User: The target is high affinity cGMP-specific 3',5'-cyclic phosphodiesterase 9, or a domain of it.
Target sequence: MATKIIYFVVDGKNEQAEFRSDDFSDDLKETFRSAAEAGPHDILKLYNVKGNLVNISPRLPENTPQTRYKLEVVATQCNGTELGVDFSAIEAR
Starting antibody, heavy and light variable domains: VH: EVQLVESGGGLVQPKGSLKLSCAASGFTFKDDIMNWVRQAPGKGLEWVARIVILRNGAVTYYADSVKDRFTISRDDSQSMLYLQMNNLKTEDTAMYYCVRRNFDYWGQGTSVTVSS VL: DIQMTQSPASLSASVGETVTITCRASGNIGDDLAWFQQKQGKSPQLLVYNGDGLADGVPSRFSGSGSGTQYSLKINSLQPEDFGSYYCQHTLNFPLTFGGGTKLEIK

Predicted structure:
């Protein structure tokens, strides 16, 4: 499967992530969540250079270090933000 | 040339425990995502568990039917995937498959029978 | 959790026929859908990923289609080696649930 590199910025830090075209959307989201040090219930929003919201999925267009996506973390207040939280409850909503 | 070889299946009594192993070769196992999938005799497929390696550790996912009883783990130095199964029930009787990343390679399976 | 409802549960067809198997998700899965073939006594094999992508080595007589909550696997001009069981699976989020399967038998 073809490998992509996605360049993005989160909290003013330049980042990059490598993934394959057949990777699962939730695995990509977890990669972004890890890079952002976001909580398990935080909402991730990804914007292109034009400021348009783009979908976090394996079909995400490749970009360059000069055209970084902006990753925004929208914090949520939830009781299950610490150890012992079932990660399977994080995704669907 | 990718190979996934499961082992450790067998006959076990209800409430017993069993540890399945999967030996991986022919690809870079370190940091790759891995799954367990099972199939009860004459029935369909059920995803059981997934392990994802991130910069700061592993994230594990489980089907509700096995949560708190099964633990997926790995040893990247030996290219081994594991499934620790505790408090086994008769409905856990199945062929258990080791499955790579995005379900593109499946092992041949190891059979688990839970019976009094 | 997203449930996958697969139909039909079984299907009889002759070599040379075209068949369609369907899968319905309980919610929008955004083309995060895979199809698998399992021949009797063998492990499953990936046929289709991302709704319509053919896995390496899969004959072009197989095609995936659909969007949103409804997806189909079409097999044109059935061959003897196509008989077996077929499963869909959503890959949007966890748990990764499979459809109940379709057994494709020779008529």
Structures and binding effects here are all computed, and only experiments could confirm them. Take the starting antibody as the template, numbering each chain from its first residue. What does heavy Asn102Leu plus light Leu92Val do?

Model: Heavy Asn102 sits in CDR-H3 and light Leu92 in CDR-L3. The model can't place the template reliably on the target, so neither residue has contacts worth quoting. The design is predicted to be deleterious, and the template stays unchanged. The new pose is just as uncertain, so no contact explains the result. Heavy Leu102 does give up a polar side chain for a greasy one, but the two swaps can't be separated here.

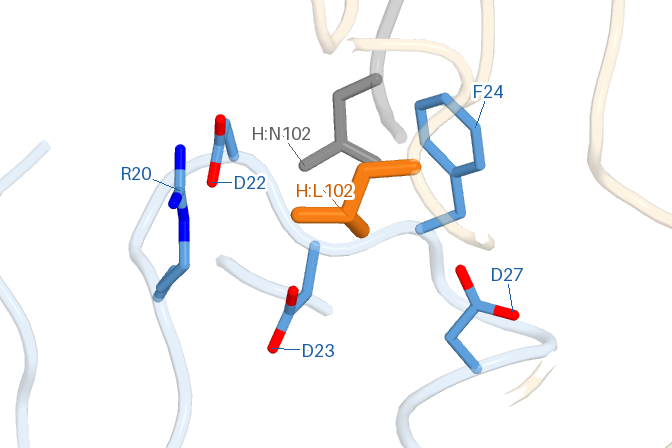
Heavy Asn102Leu near target Arg20, Asp22, Asp23, Phe24 and Asp27, with the old side chain gray, the new one orange and the target's residues blue. Only one of the repeated predictions is pictured each time, with dashes for its possible hydrogen bonds; the description keeps to bonds found in a majority of the models.

User: Next, heavy Phe103Gly with light Leu92Ile?

Model: Phe103 is the neighbor of Asn102 in CDR-H3, and Leu92 is the same CDR-L3 position as before. Neither has a dependable contact in the template. This pair, too, is predicted to be deleterious, so both swaps are dropped. Glycine removes an entire aromatic side chain, while isoleucine only reshapes a greasy one. The larger loss may matter more, but that is a guess, because the new pose is also unreliable.

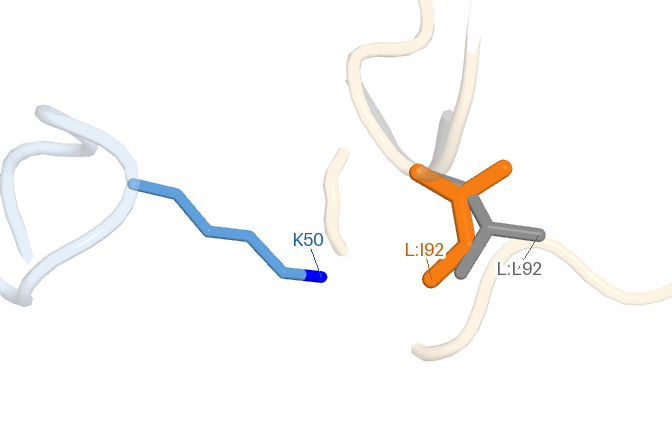
Light Leu92Ile, with the old binder laid onto the new pose and target Lys50 drawn.

User: What about two CDR-L3 swaps together, light Leu92Gln and light Phe94Trp?

Model: Again, the template offers no trustworthy contacts for either old residue. The prediction is neutral: the design ranks about level with the template, which is kept. Modelled contacts do appear. Gln92 lightly brushes the target's Ser25, Asp26 and Lys29, while Trp94 rests against target Asp26 and hydrogen-bonds to it through its own backbone. Perhaps these contacts are too modest to count for much, since a backbone bond doesn't depend directly on having a tryptophan side chain.

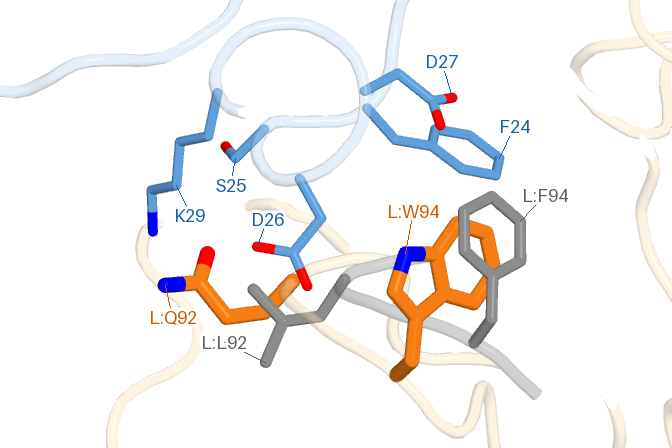
Light Phe94Trp and Leu92Gln near target Phe24, Ser25, Asp26, Asp27 and Lys29.

User: And light Tyr49Met on its own?

Model: Tyr49 is a framework residue just before CDR-L2, and its contacts in the template are unresolved. Swapping it is predicted to be deleterious, and Tyr49 stays. As a single swap, this result belongs to position 49 alone. Methionine lacks tyrosine's aromatic ring and hydroxyl, so either could be the loss, though the uncertain pose can't show which.

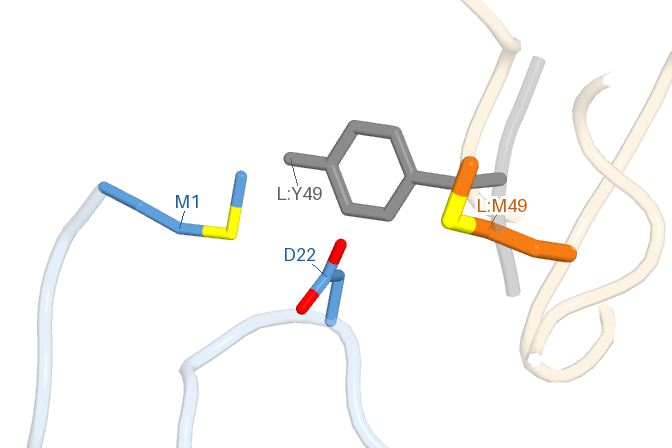
Light Tyr49Met near target Met1 and Asp22.

User: Suppose heavy Asn102Leu is made alone, without the light-chain swap?

Model: The old asparagine still has no reliable contact to cite. Alone, the swap is predicted to be deleterious, so the template keeps Asn102. This tells us that leucine at heavy 102 is unfavorable without any help from light Leu92Val. Losing polarity is a plausible cause, but the model gives no firm contacts to confirm it.

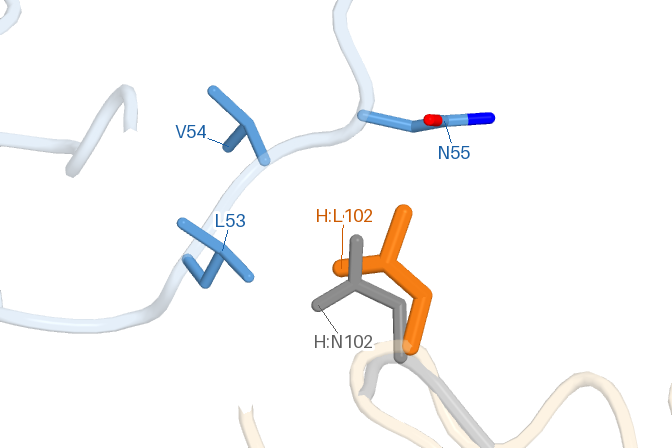
Heavy Asn102Leu, with the old binder laid onto the new pose and target Leu53, Val54 and Asn55 drawn.

User: Try heavy Arg101Lys plus light Phe94Leu.

Model: One swap is in CDR-H3 and the other in CDR-L3, and neither old residue has a settled partner on the target. Together they are predicted to be deleterious, and neither is kept. Arg101Lys preserves the positive charge, whereas Phe94Leu gives up an aromatic ring. Without a reliable pose, the blame can't be divided between them.

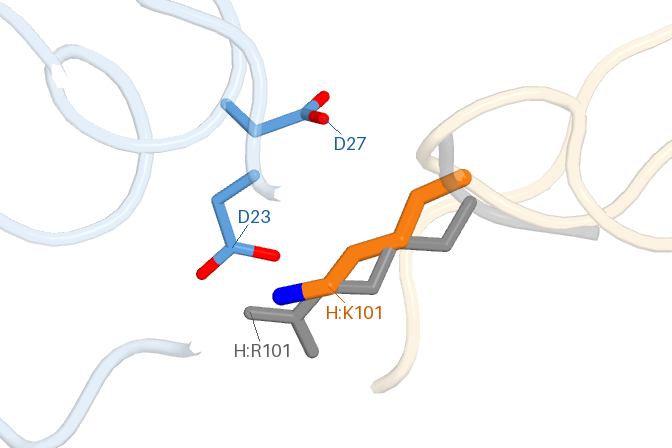
Heavy Arg101Lys, with the old binder laid onto the new pose and target Asp23 and Asp27 drawn.

User: Now heavy Val52Lys, in CDR-H2?

Model: Val52 is a small, greasy residue with no dependable contact in the template. Its replacement is predicted to be beneficial, so Lys52 joins the template. The new lysine forms modelled salt bridges with the target's Asp26 and Asp27. The likely reason is charge: this part of the target is acidic, and valine has nothing to offer it.

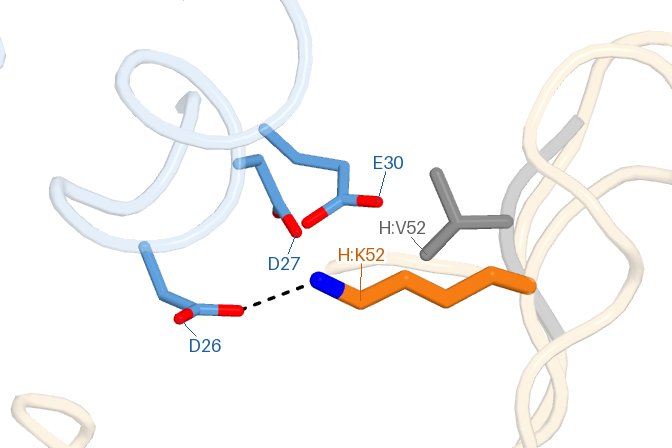
Heavy Val52Lys near target Asp26, Asp27 and Glu30.

User: With Lys52 in place, what do heavy Asn102Ser and Phe103Leu do together?

Model: The old contacts are now visible. Heavy Asn102 hydrogen-bonds to target Asp23 and to the backbone of target Asp22, and it also touches Asp22 and Phe24. Heavy Phe103 lies against target Phe24. The pair is predicted to be strongly beneficial, and both swaps enter the template. Ser102 bonds to both the backbone and side chain of Asp22 and still meets Phe24, while Leu103 touches nothing consistently. Elsewhere, heavy Lys52 gains a salt bridge with target Glu30, though light Asp32 loses its hydrogen bond to target Ser25. A small polar residue seems to suit position 102, but the credit is shared with Leu103.

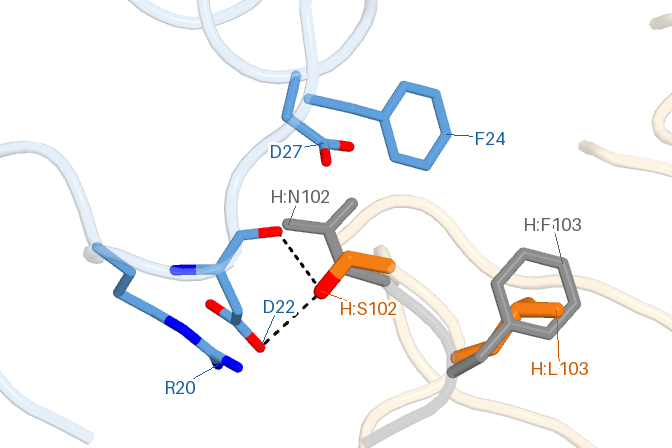
Heavy Asn102Ser and Phe103Leu, with the old binder laid onto the new pose and target Arg20, Asp22, Phe24 and Asp27 drawn.

User: Back to CDR-L3: light Phe94Arg plus light Leu96Phe?

Model: In the template, Phe94 leans on target Asp26, and Leu96 only grazes target Phe24. This design is predicted to be beneficial, and both swaps are carried forward. Arg94 forms salt bridges with target Asp26 and Glu30, while Phe96 makes fuller contact with Phe24 and Asp26. The antibody also shifts, and heavy Lys52 trades its salt bridge with Asp26 for one with Asp27. Positive charge facing acids and an aromatic ring meeting Phe24 both make sense, but their shares can't be separated.

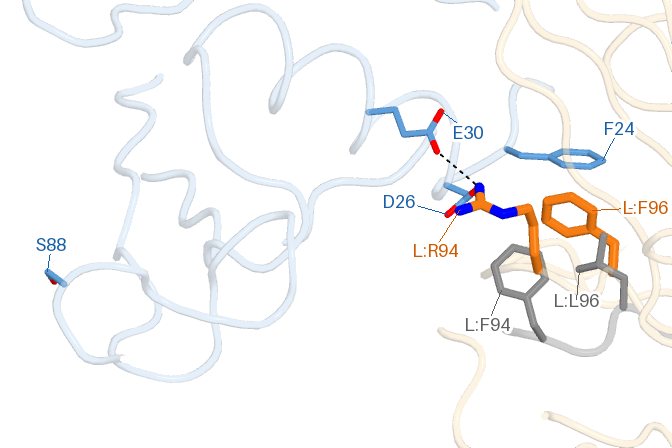
Light Phe94Arg and Leu96Phe near target Phe24, Asp26, Glu30 and Ser88.

User: Heavy Arg100Gln with heavy Ser102Ile?

Model: Arg100 sits uncomfortably close to target Arg20, another positive charge. Ser102 hydrogen-bonds to target Asp22 and touches Asp22 and Phe24. The pair is predicted to be strongly deleterious, so the template keeps Arg100 and Ser102. Gln100 does escape the like charge, but it finds no lasting partner. Ile102 still touches Asp22 and Phe24 but can't replace serine's hydrogen bond, which is a likely part of the cost. Heavy Lys52 and Tyr61 also lose their contacts with target Glu30.

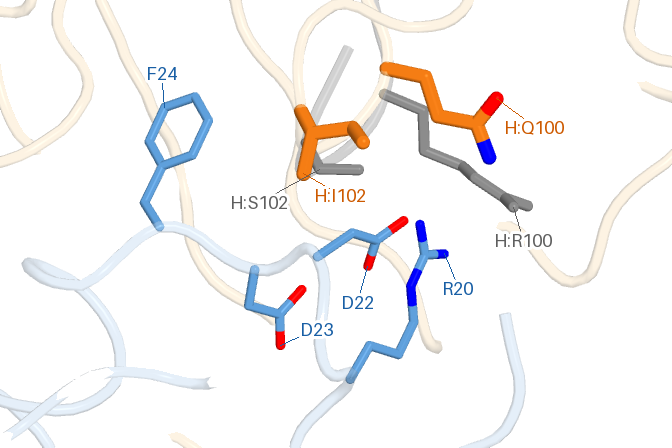
Heavy Ser102Ile and Arg100Gln near target Arg20, Asp22, Asp23 and Phe24.

User: Then light Arg94Tyr and light Phe96Lys, which move the positive charge from 94 to 96?

Model: Arg94 currently holds target Asp26 and Glu30 by salt bridges, and Phe96 covers Phe24 and Asp26. Moving the charge is predicted to be deleterious, and the template doesn't change. Tyr94 gains a hydrogen bond to Glu30, side-chain contact with Arg33 and Pro40, and backbone bonds to Pro40 and His41. Lys96 forms a salt bridge with Asp26. New contacts, then, don't guarantee a better prediction. One possible reason is that lysine can't replace the aromatic surface Phe96 offers Phe24, though the pose also shifts.

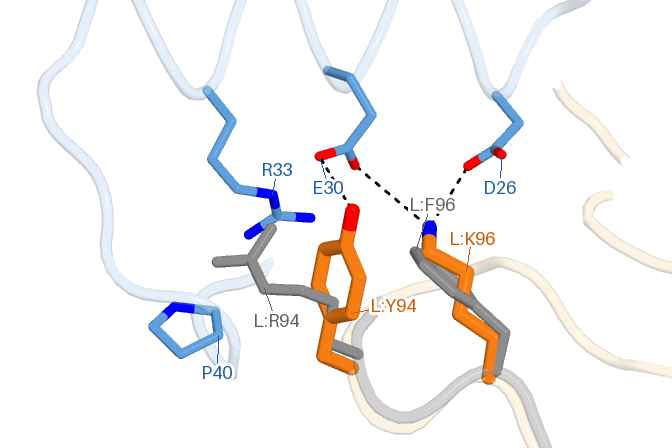
Light Arg94Tyr and Phe96Lys, with the old binder laid onto the new pose and target Asp26, Glu30, Arg33 and Pro40 drawn.

User: What about three swaps: heavy Lys52His, heavy Gly57Lys and light Asp56Ile?

Model: Lys52 makes salt bridges with target Asp27 and Glu30. Gly57, also in CDR-H2, has no lasting contact. Light Asp56, in CDR-L2, touches target Met1 and hydrogen-bonds to its backbone. The trio is predicted to be beneficial, and all three swaps enter the template. His52 now rests against Asp27, Lys57 still has no clear partner, and Ile56 meets Met1. Nearby, heavy Leu54 reaches Glu30 and Ser34, and heavy Arg55 bonds to the backbone of Ser34. A greasy isoleucine fits beside methionine, but nothing isolates its contribution.

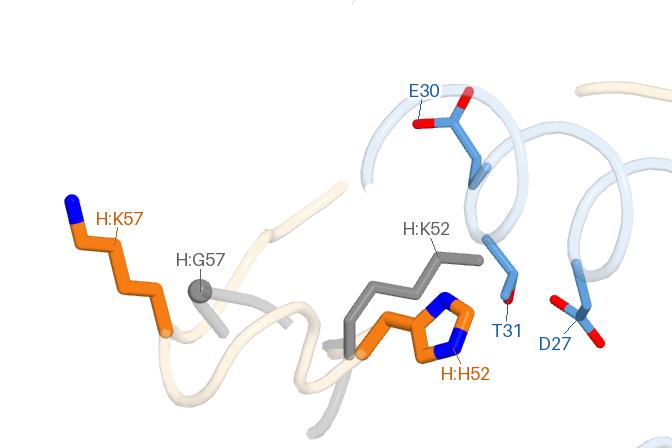
Heavy Lys52His and Gly57Lys, with the old binder laid onto the new pose and target Asp27, Glu30 and Thr31 drawn.

User: Light Asp32Glu plus light Leu92Phe?

Model: Asp32, in CDR-L1, hydrogen-bonds to target Ser25. Leu92 pairs backbone to backbone with target Asp26. The design is predicted to be deleterious, and both original residues remain. Glu32 actually gains contact with Ser25 and Pro58, while Phe92 makes a backbone bond to Ser25 instead of Asp26. Around them, light Asp31 loses its salt bridge with target Arg59, and light Thr91 loses its backbone pairing with Ser25. The extra bulk of both new side chains may disturb these neighbors.

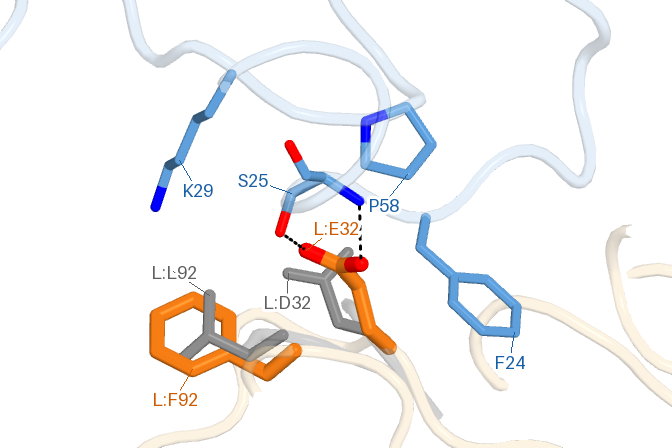
Light Asp32Glu and Leu92Phe near target Phe24, Ser25, Lys29 and Pro58.

User: Now heavy Arg55Tyr, light Asp32Met and light Tyr49Asn together?

Model: Heavy Arg55 hydrogen-bonds to target Ser34 and forms a salt bridge with target Glu37. Light Asp32 bonds to Ser25, and light Tyr49 bonds to target Ser21 while covering Ser21 and Asp22. Replacing all three is predicted to be strongly deleterious, so none is kept. Tyr55 touches only Ser34 and Ala35, Met32 meets Pro58, and Asn49 just skims Asp22. The likely reason is the loss of polar and charged contacts at all three sites, though the damage can't be apportioned.

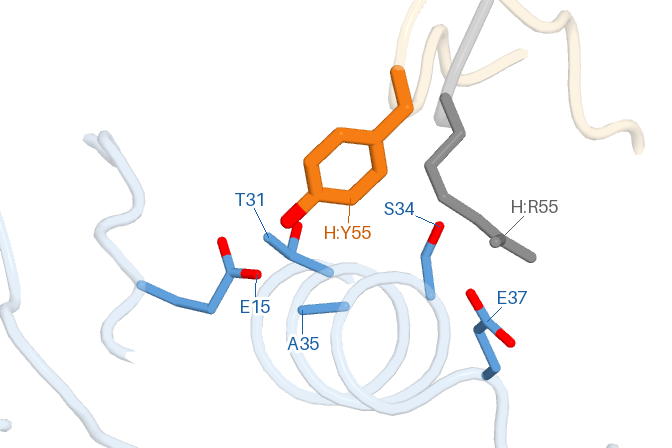
Heavy Arg55Tyr near target Glu15, Thr31, Ser34, Ala35 and Glu37.

User: And heavy Arg55Lys with heavy Ser102Lys?

Model: Arg55 has the same Ser34 and Glu37 contacts as before, and Ser102 hydrogen-bonds to target Asp22. This pair is predicted to be strongly deleterious, and the template stands. Lys55 keeps the salt bridge with Glu37 and a bond to the backbone of Ser34, but loses the bond to serine's side chain. Lys102 gains a salt bridge with Asp22, yet it also brings positive charge close to target Arg20. That repulsion may contribute, as may the lost salt bridge between heavy Asp104 and Arg20.

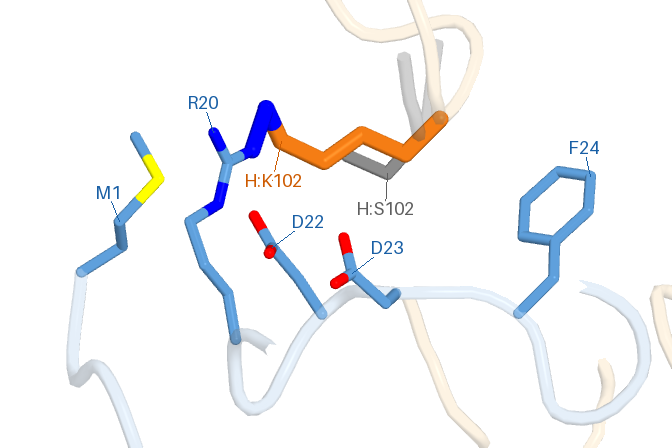
Heavy Ser102Lys near target Met1, Arg20, Asp22, Asp23 and Phe24.

User: Which design is best overall, and what does this target want from a binder?

Model: The best is the template as it now stands, predicted to be strongly beneficial compared with the starting antibody. It carries heavy Val52His, Gly57Lys, Asn102Ser and Phe103Leu, with light Asp56Ile, Phe94Arg and Leu96Phe.
Final heavy and light variable domains: VH: EVQLVESGGGLVQPKGSLKLSCAASGFTFKDDIMNWVRQAPGKGLEWVARIHILRNKAVTYYADSVKDRFTISRDDSQSMLYLQMNNLKTEDTAMYYCVRRSLDYWGQGTSVTVSS VL: DIQMTQSPASLSASVGETVTITCRASGNIGDDLAWFQQKQGKSPQLLVYNGDGLAIGVPSRFSGSGSGTQYSLKINSLQPEDFGSYYCQHTLNRPFTFGGGTKLEIK

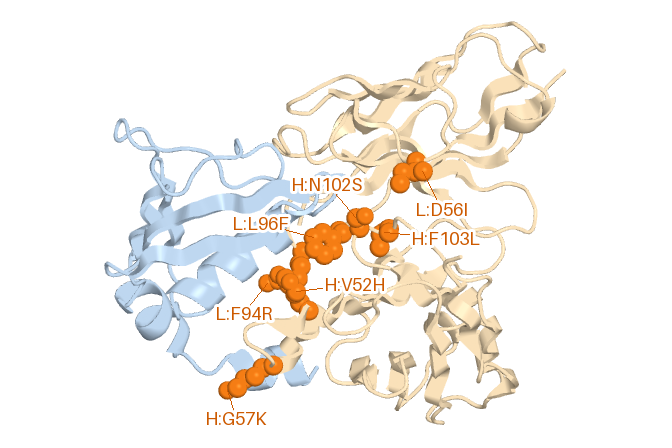
The whole final complex, with the target pale blue, the binder pale orange and the side chains that differ from the start as orange spheres.

User: Which positions matter, and what should each one carry?

Model: The predictions favor answering the target's acids with positive or polar side chains. At heavy 52, lysine improves on valine by itself; histidine also sits in the best design, though its gain is shared. Arginine is favored at heavy 55, where it reaches Ser34 and Glu37, and at light 94, where it meets Asp26. Both preferences rest on combined swaps.

Heavy 102 favors a small polar residue beside Asp22. Leucine is unfavorable there even alone, and isoleucine and lysine both appear in strongly deleterious pairs. Light 96 favors phenylalanine against Phe24 and Asp26, and light 56 accepts isoleucine beside Met1, again with shared credit.

The target's own arginines want acids: heavy Asp104 pairs with Arg20, and light Asp31 and Asp52 with Arg59. Light Tyr49 is worth keeping, since methionine alone is unfavorable. Light Asp32 also looks worth keeping, although its replacements were never isolated. Light Leu92 works through its backbone, and no replacement there comes with a predicted gain.

What to avoid is greasy bulk at heavy 102, added positive charge near Arg20, and the assumption that removing a like charge must help. Nor should contacts be judged by number alone: several designs gain new ones and are still predicted to be worse.